The target is a bacterial sigma factor.

Target sequence: MPTLETNRAIDAVWRIESARLIAGLTRMVHDVGLAEELAQDALVAALEQWPASGVPRNPGAWLMTVAKRRVIDLLRRKERLDQKV

Starting nanobody, numbered sequentially along the chain: QVQLVESGGGLVQPGGSLRLSCAASGFTFSPIITGWYRQAPGKQRELVARFDILDIAEYADSVKGRFTISGDNAKNTVYLQMNSLKPEDTAVYYCNAEYLSISVGIRVDDYWGQGTQVTVSS

Predicted starting complex, target first:
């Protein structure tokens, strides 16, 4: 399976979807820097997974789901820190 | 001033339908969780329906198949379609939204509407 073609497809998706993804995340997390970090995490996940699984039918929704799961992880990390003895 | 405002409550006969709306105003951000709760006289407030962070809907067992939660992101509005209403659905229905705040670490802020009365009676 050619990784170069998949990476070009991922780059094309990112050019189309990244602004909308970051804008939506910014409205959720209220911090452009965090929104960009979450979006980058989703891009890294795509680079790691899509060569094997293929590009999803709705790549923007896939990216948003990954980013939202990172928000869940942040909230769970916060809960653990707040449970100090 | 931020607020949640419910509308669409009223008096309806058993078997009837109502559609509740919850409009968010003054918020410049999107909520991470939205939903509907209800409280009947003498009872504790209970979950009716909500969207979680991944936009997956969750329903109380007593309303599954009869109630549907939906949203309209363009209007910052959440709806509850209530069909096949029963007298035990009589309650004050509250809109709830949870928002992230990250000014000092990450946390969740809860907001509640003032409620709308639903009465199911013949």
């Amino acid at each position: 399976m050619p990784t170069l073609e998949t990476n070009r497809a991922i780059d094309a998706v990112w050019r189309i979807e990244s602004a909308r993804l970051i804008a939506g995340l910014t409205r959720m997390v209220h911090d452009v820097g965090l929104a960009e970090e979450l979006a980058q995490d989703a891009l890294v996940a795509a680079l790691e997974q899509w060569p094997a699984s293929g590009v999803p039918r709705n790549p923007g929704a896939w990216l948003m789901t990954v980013a939202k799961r990172r928000v869940i992880d942040l909230l769970r990390r916060k809960e653990r820190l707040d449970q100090k003895v | 001033q931020v607020q949640l405002v419910e509308s669409g409550g009223g008096l309806v006969q058993p078997g009837g339908s109502l559609r509740l709306s919850c409009a968010a105003s003054g918020f410049t951000f999107s909520p991470i969780i939205t939903g509907w709760y209800r409280q009947a006289p003498g009872k504790q407030r209970e979950l009716v329906a909500r969207f979680d962070i991944l936009d997956i809907a969750e329903y109380a067992d007593s309303v599954k198949g009869r109630f549907t939660i939906s949203g309209d992101n363009a209007k910052n509005t959440v709806y509850l379609q209530m069909n096949s209403l029963k007298p035990e659905d009589t309650a004050v229905y509250y809109c709830n939204a949870e928002y992230l705040s990250i000014s000092v670490g990450i946390r969740v802020d809860d907001y509640w509407g003032q409620g709308t009365q639903v009465t199911v009676s013949s």

Every structure and binding outcome here comes from prediction, and none has been measured.

The first design applies L54D/S101T/V108A to the starting nanobody, our initial template. Binder L54, in CDR2, rests against target K68 and I72. In CDR3, S101 grazes target H30 and V108 contacts target L75. The predicted effect on binding is strongly unfavorable. No reliable bound structure emerges, and the template stays. A charge in place of leucine and a shortened valine could both cost hydrophobic contact, but their effects cannot be separated.

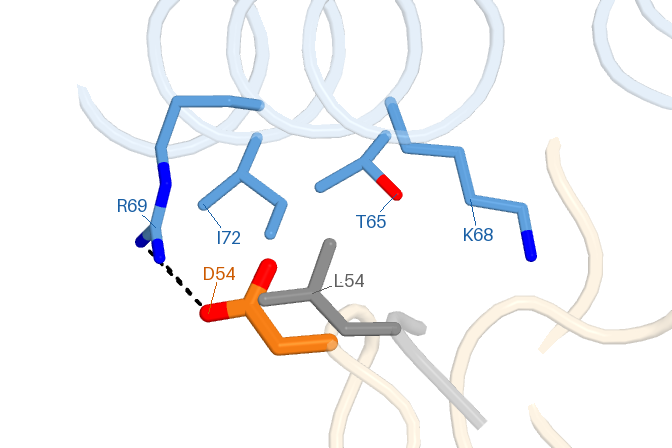
L54D, with the old side chain in gray, the new one in orange, and target T65, K68, R69 and I72 in blue. Only one of the repeated predictions is pictured each time, with dashes for its possible hydrogen bonds; a bond that most other predictions lack is treated as absent in the text.

E98K reverses the charge of a CDR3 residue that has no steady contact with the target. The predicted outcome is a gain of affinity. K98 forms a salt bridge with target E79 and lies against target L75. The binder shifts, so that its I32 gains target V71, I72 and L75 while its F29 and S30 leave target R27. Lysine probably suits this spot because it offers a hydrocarbon stem to the leucine and a positive tip to the glutamate. This design becomes the template.

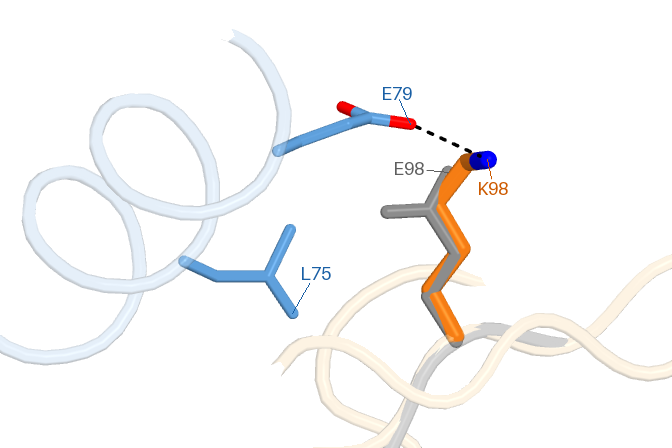
E98K beside target L75 and E79, with the old binder laid onto the new pose.

In F29Y/Y99W/L100V, the original F29 of CDR1 contacts target H30, while Y99 brushes target L75 and L100 sits against it. The mutations leave a weaker predicted binder. Y29 adds a hydrogen bond to target H30, V100 keeps target L75, and W99 has no steady partner. Elsewhere some contacts form, but binder I53 loses target V71 and binder I106 loses target L34 and K78. The lost packing may outweigh the gains, though no single mutation can be blamed.

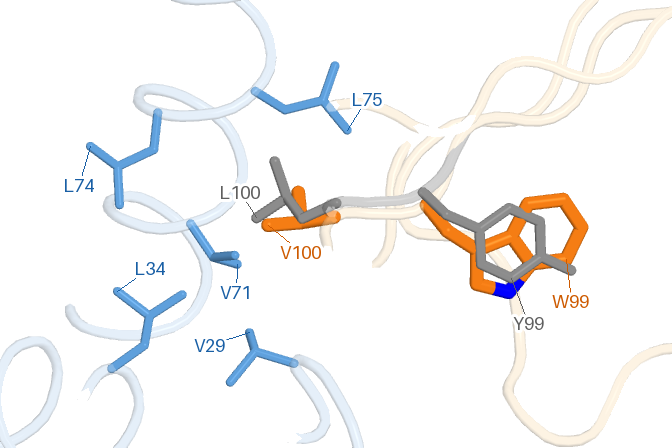
L100V and Y99W with target V29, L34, V71, L74 and L75.

Now take S30F/I33E/V108Y. Binder S30 has no steady contact, I33 touches target L75, and V108 lies along target L75, K78 and E79, with a backbone hydrogen bond to target D82. With these mutations, the nanobody is expected to bind more loosely. F30 makes a backbone hydrogen bond with target R27, and Y108 keeps the valine's neighbors but loses its hydrogen bond. E33 forms a salt bridge with target R76, yet also sits near target E79. Repulsion between these two glutamates may contribute to the loss.

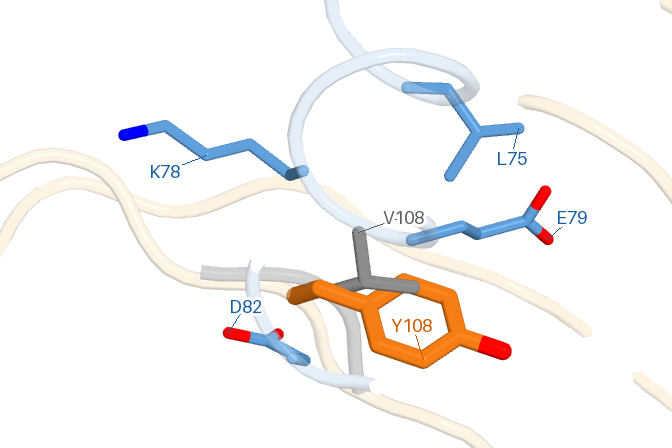
V108Y with target L75, K78, E79 and D82.

I33K places a positive charge at the same CDR1 position, where isoleucine contacts target L75. It appears highly detrimental to predicted binding, and the complex cannot be modelled with confidence. Since neither charge has fared well here, the position probably needs a nonpolar side chain, whether for the interface or for the nanobody's own packing.

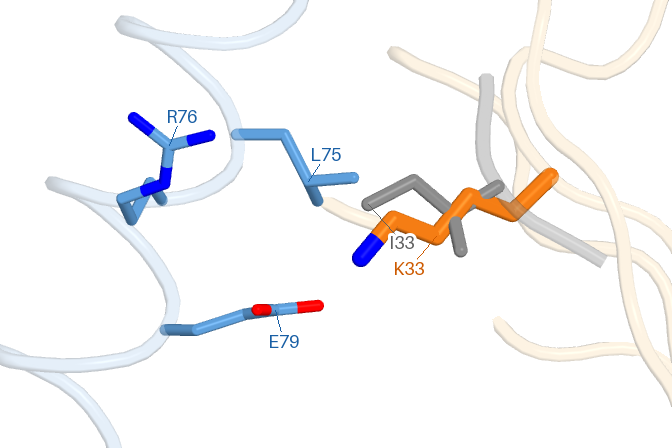
I33K with target L75, R76 and E79.

L54A/R107P/V108P alters two loops. Binder L54 nestles among target T65, K68, R69 and I72, R107 grazes target D82, and V108 meets target L75, K78, E79 and D82. The call is that predicted binding is sharply down, with no dependable pose. Alanine removes most of the leucine's packing surface, while proline restricts the backbone and lacks an amide hydrogen to donate. Either kind of change could be responsible.

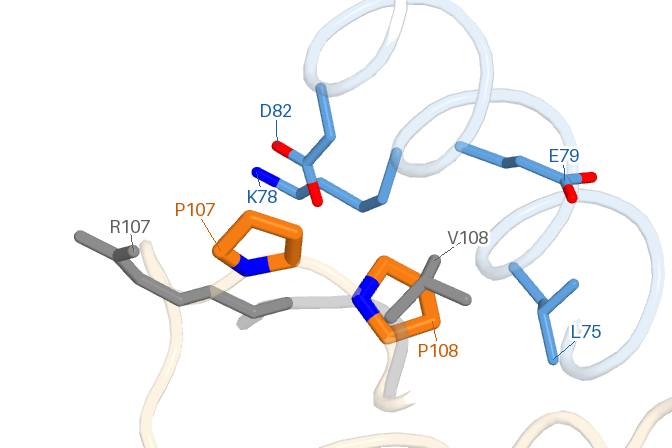
V108P and R107P laid onto the earlier design's pose, with target L75, K78, E79 and D82.

F29T puts a small polar side chain in place of the ring that contacts target H30. Evaluated for its effect on binding, it is predicted to be neutral. T29 only skims that histidine, which suggests that the ring's contact is worth little. The template keeps F29.

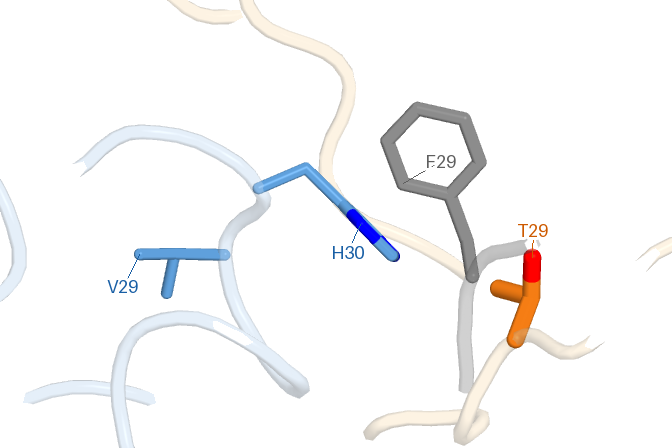
F29T with target V29 and H30.

F29W instead enlarges the ring that meets target H30. Here the prediction is a gain of affinity. W29 has no steady contact with the target, so the contacts do not explain the result, although an effect on the shape of CDR1 is possible. The template now carries F29W/E98K.

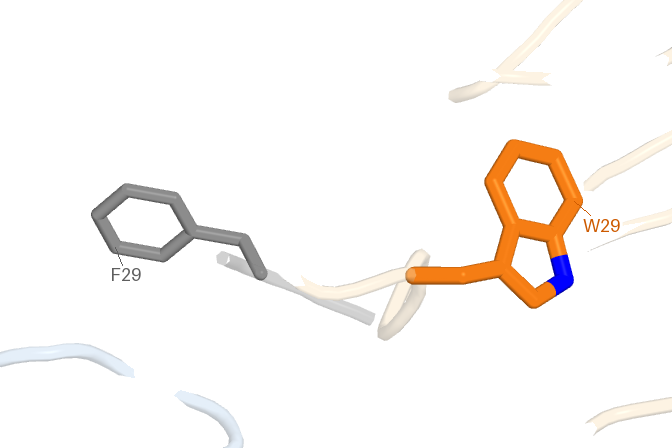
F29W, with the old binder laid onto the new pose.

In L54G/L100P/I102V, the old L54 contacts target T65, K68, R69 and I72, L100 contacts target L74 and L75, and I102 touches target D31. The result is a far weaker predicted binder, with no trustworthy pose. This is the third design to replace L54 and fare very poorly. That suggests the leucine matters, but each carries other mutations, here including a proline that could distort CDR3.

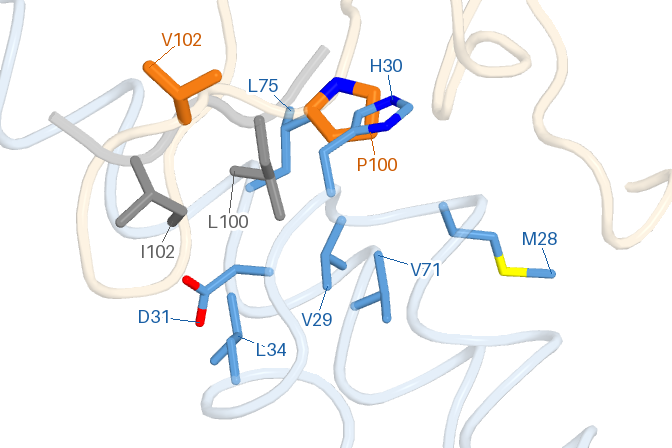
L100P and I102V laid onto the earlier design's pose, with target M28, V29, H30, D31, L34, V71 and L75.

V108T swaps a methyl group for a hydroxyl in the side chain lying against target L75, K78 and E79. With this mutation, the binder is expected to hold the target more loosely. T108 keeps target L75 and hydrogen-bonds to target D82, but no longer packs against the other two. Because valine and threonine have nearly the same shape, polarity is the likely cause. The hydrocarbon stems of lysine and glutamate can themselves favor a nonpolar partner.

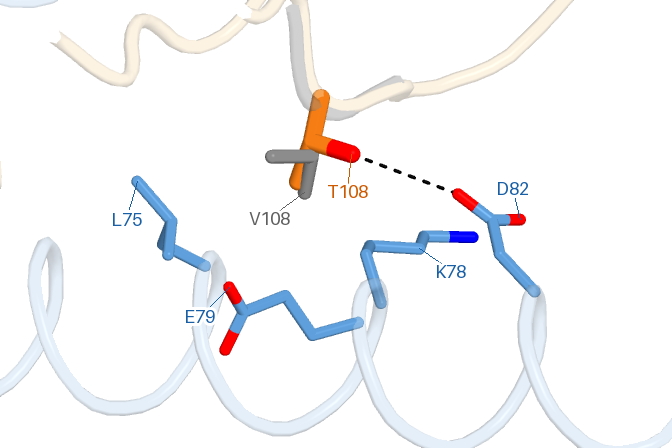
V108T with target L75, K78, E79 and D82.

D52Q lengthens and neutralizes a CDR2 residue that touches target I72. In the prediction it appears severely detrimental, and no convincing complex forms. The short aspartate may fit a tight space or help hold the loop that presents binder I53 and L54.

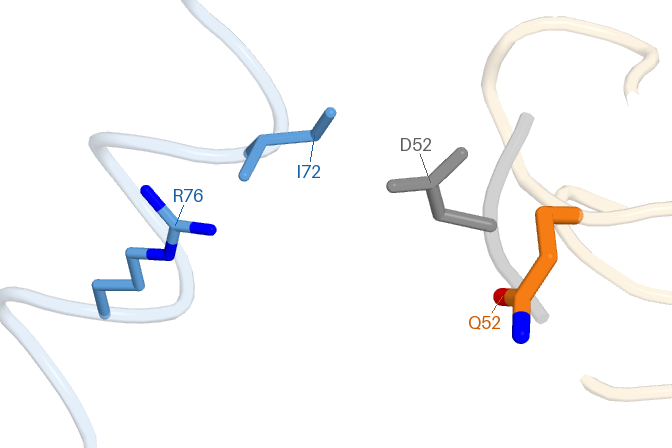
D52Q with target I72 and R76.

I32Y changes the CDR1 residue seated among target M28, V71, I72 and L75. Computed binding is down by a large margin, and the binder cannot be placed reliably. These four neighbors make a hydrophobic patch, for which tyrosine is probably too long, too rigid or too polar at its tip.

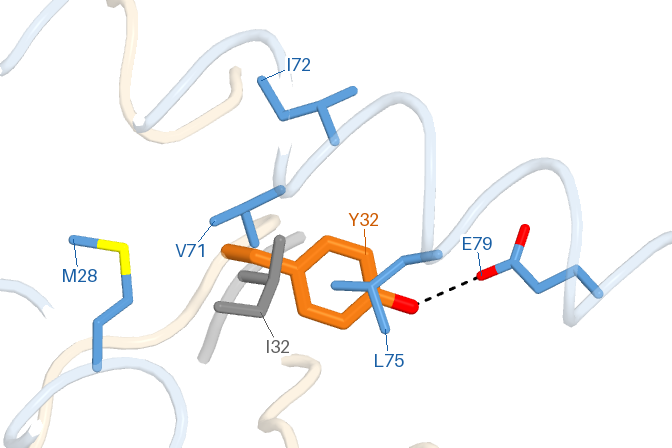
I32Y with target M28, V71, I72, L75 and E79.

S101D adds a negative charge at a CDR3 position with no steady target contact. The predicted effect is neutral. D101 finds no lasting partner either, so it probably faces solvent. The template is unchanged.

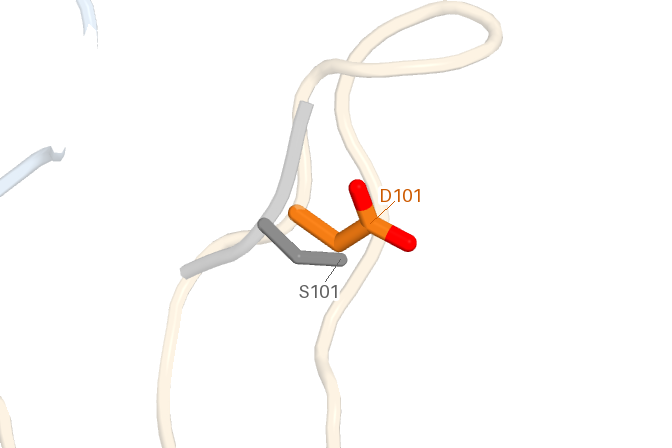
S101D in the binder's CDR3.

Y99G removes a large side chain that only brushes target H30 and L75. The predicted outcome is essentially no change in affinity. G99 still grazes target L75, and other contacts are traded: binder R50 gains a salt bridge with target E79, for example, while binder V108 loses target L75. The ring seems dispensable, but the mutation is not carried forward.

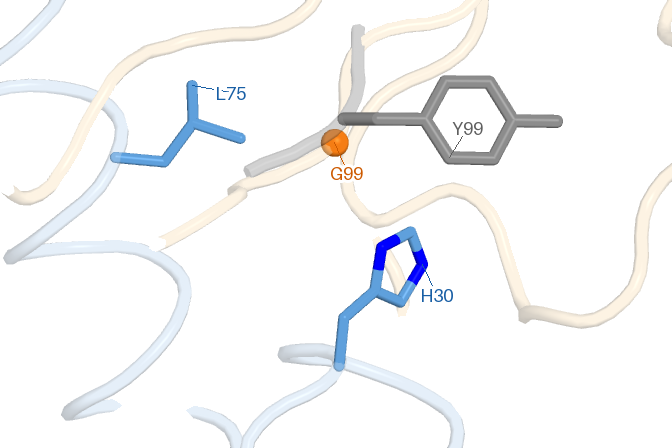
Y99G with target H30 and L75.

S30D alters a CDR1 serine in light contact with target R27 and H30. It leaves an about equally good predicted binder. D30 merely grazes the arginine and forms no salt bridge, a reminder that nearby opposite charges need not pair. The template keeps its serine.

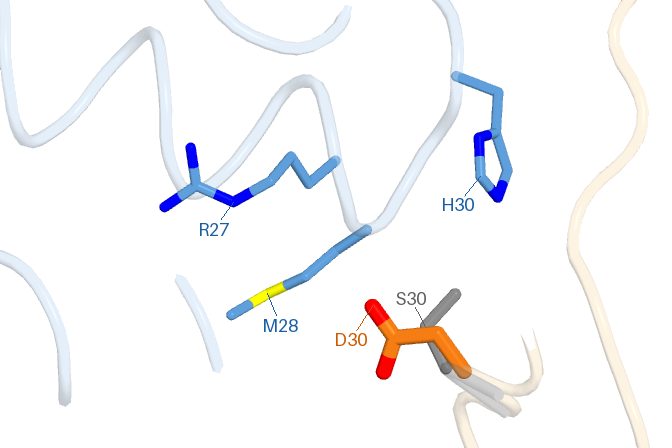
S30D with target R27, M28 and H30.

I53L moves the branch point of a CDR2 side chain that contacts target K68, V71 and I72. The variant is expected to bind much as before. L53 exchanges target V71 for M28, while binder R50 and D52 gain salt bridges with target E79 and R76, respectively. Either aliphatic residue seems to serve, and the extra bridges bring no clear net benefit. The template retains I53.

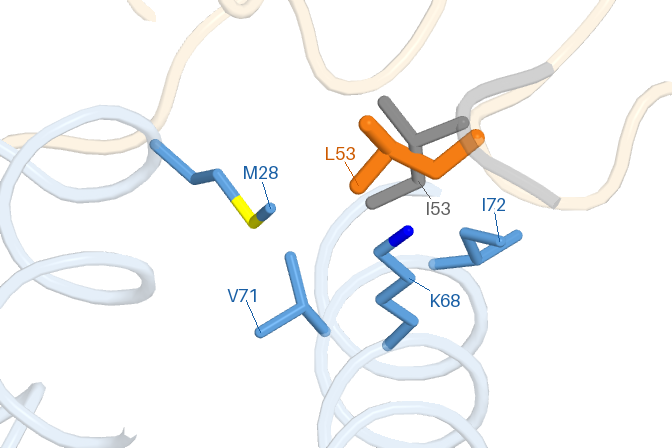
I53L with target M28, K68, V71 and I72.

In A57K/S101D/I102A, neither A57 in CDR2 nor S101 starts with a steady target contact, while I102 rests on target D31. The combination appears beneficial to predicted binding. A102 makes a backbone-to-backbone hydrogen bond with target V29, D101 settles against target H30, and K57 has no steady partner. Binder I53 gains a backbone hydrogen bond to target K68, while binder I106 gives up target L34 and L74. A smaller residue at 102 may let the backbones approach, but all we can isolate is that S101D alone makes little difference. All three mutations enter the template.

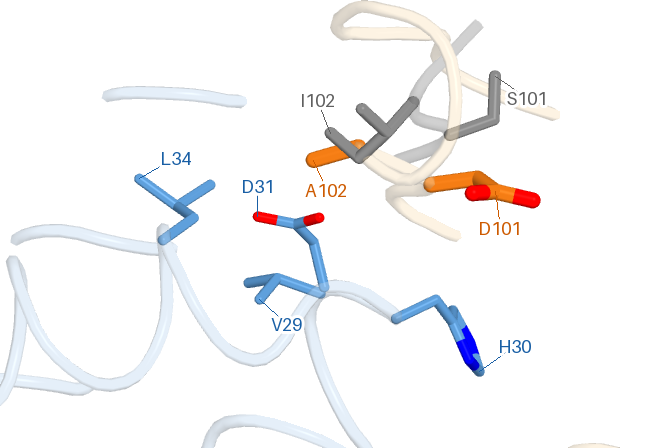
I102A and S101D with target V29, H30, D31 and L34.

S103R places a long, positive side chain where serine skims target V29, H30 and D31. The call for predicted binding is flat. R103 lies against target H30 and hydrogen-bonds to it, but this may only repay the cost of immobilizing an arginine and displacing its water. The mutation is not kept.

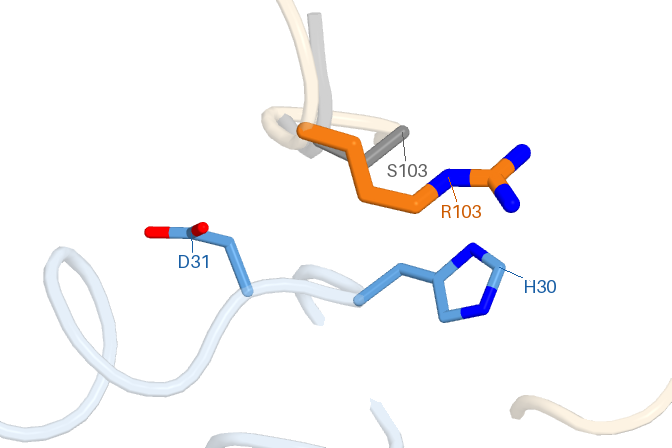
S103R with target H30 and D31.

The best design overall is therefore F29W/A57K/E98K/S101D/I102A. It is predicted to bind far better than the starting nanobody, and its interface is modelled with confidence.

Final sequence: QVQLVESGGGLVQPGGSLRLSCAASGFTWSPIITGWYRQAPGKQRELVARFDILDIKEYADSVKGRFTISGDNAKNTVYLQMNSLKPEDTAVYYCNAKYLDASVGIRVDDYWGQGTQVTVSS

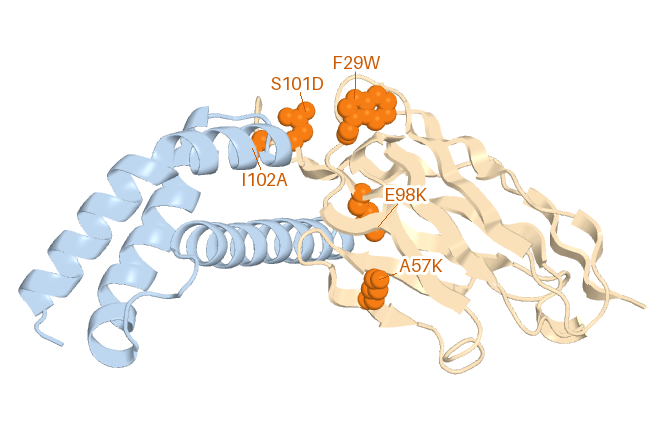
The final complex, with the target in pale blue, the binder in pale orange and the side chains that differ from the start as orange spheres.

The predictions favor a binder that covers the target's hydrophobic helical surface, formed by M28, V71, I72 and L75, with aliphatic side chains. On the binder, that means isoleucine at 32, isoleucine or leucine at 53, valine at 108 and, on less direct evidence, leucine at 54 and 100. Binder I33 and D52 are also best retained. Beside this patch, lysine at 98 supplies a positive partner for target E79. Tryptophan is favored at 29 without any steady contact, and the combination K57/D101/A102 is favored with the CDR3 backbone bonded to target V29. Binder positions 30, 99 and 103 tolerate the single mutations tried but gain nothing from them.

The predictions argue against a bulky ring at 32, a charge at 33, glutamine at 52 and a polar group at 108. Designs that shrink L54 or put proline into CDR3 also fare poorly, though those changes appear only in combinations. Above all, they favor preserving the nonpolar packing over trading it for an extra hydrogen bond or salt bridge.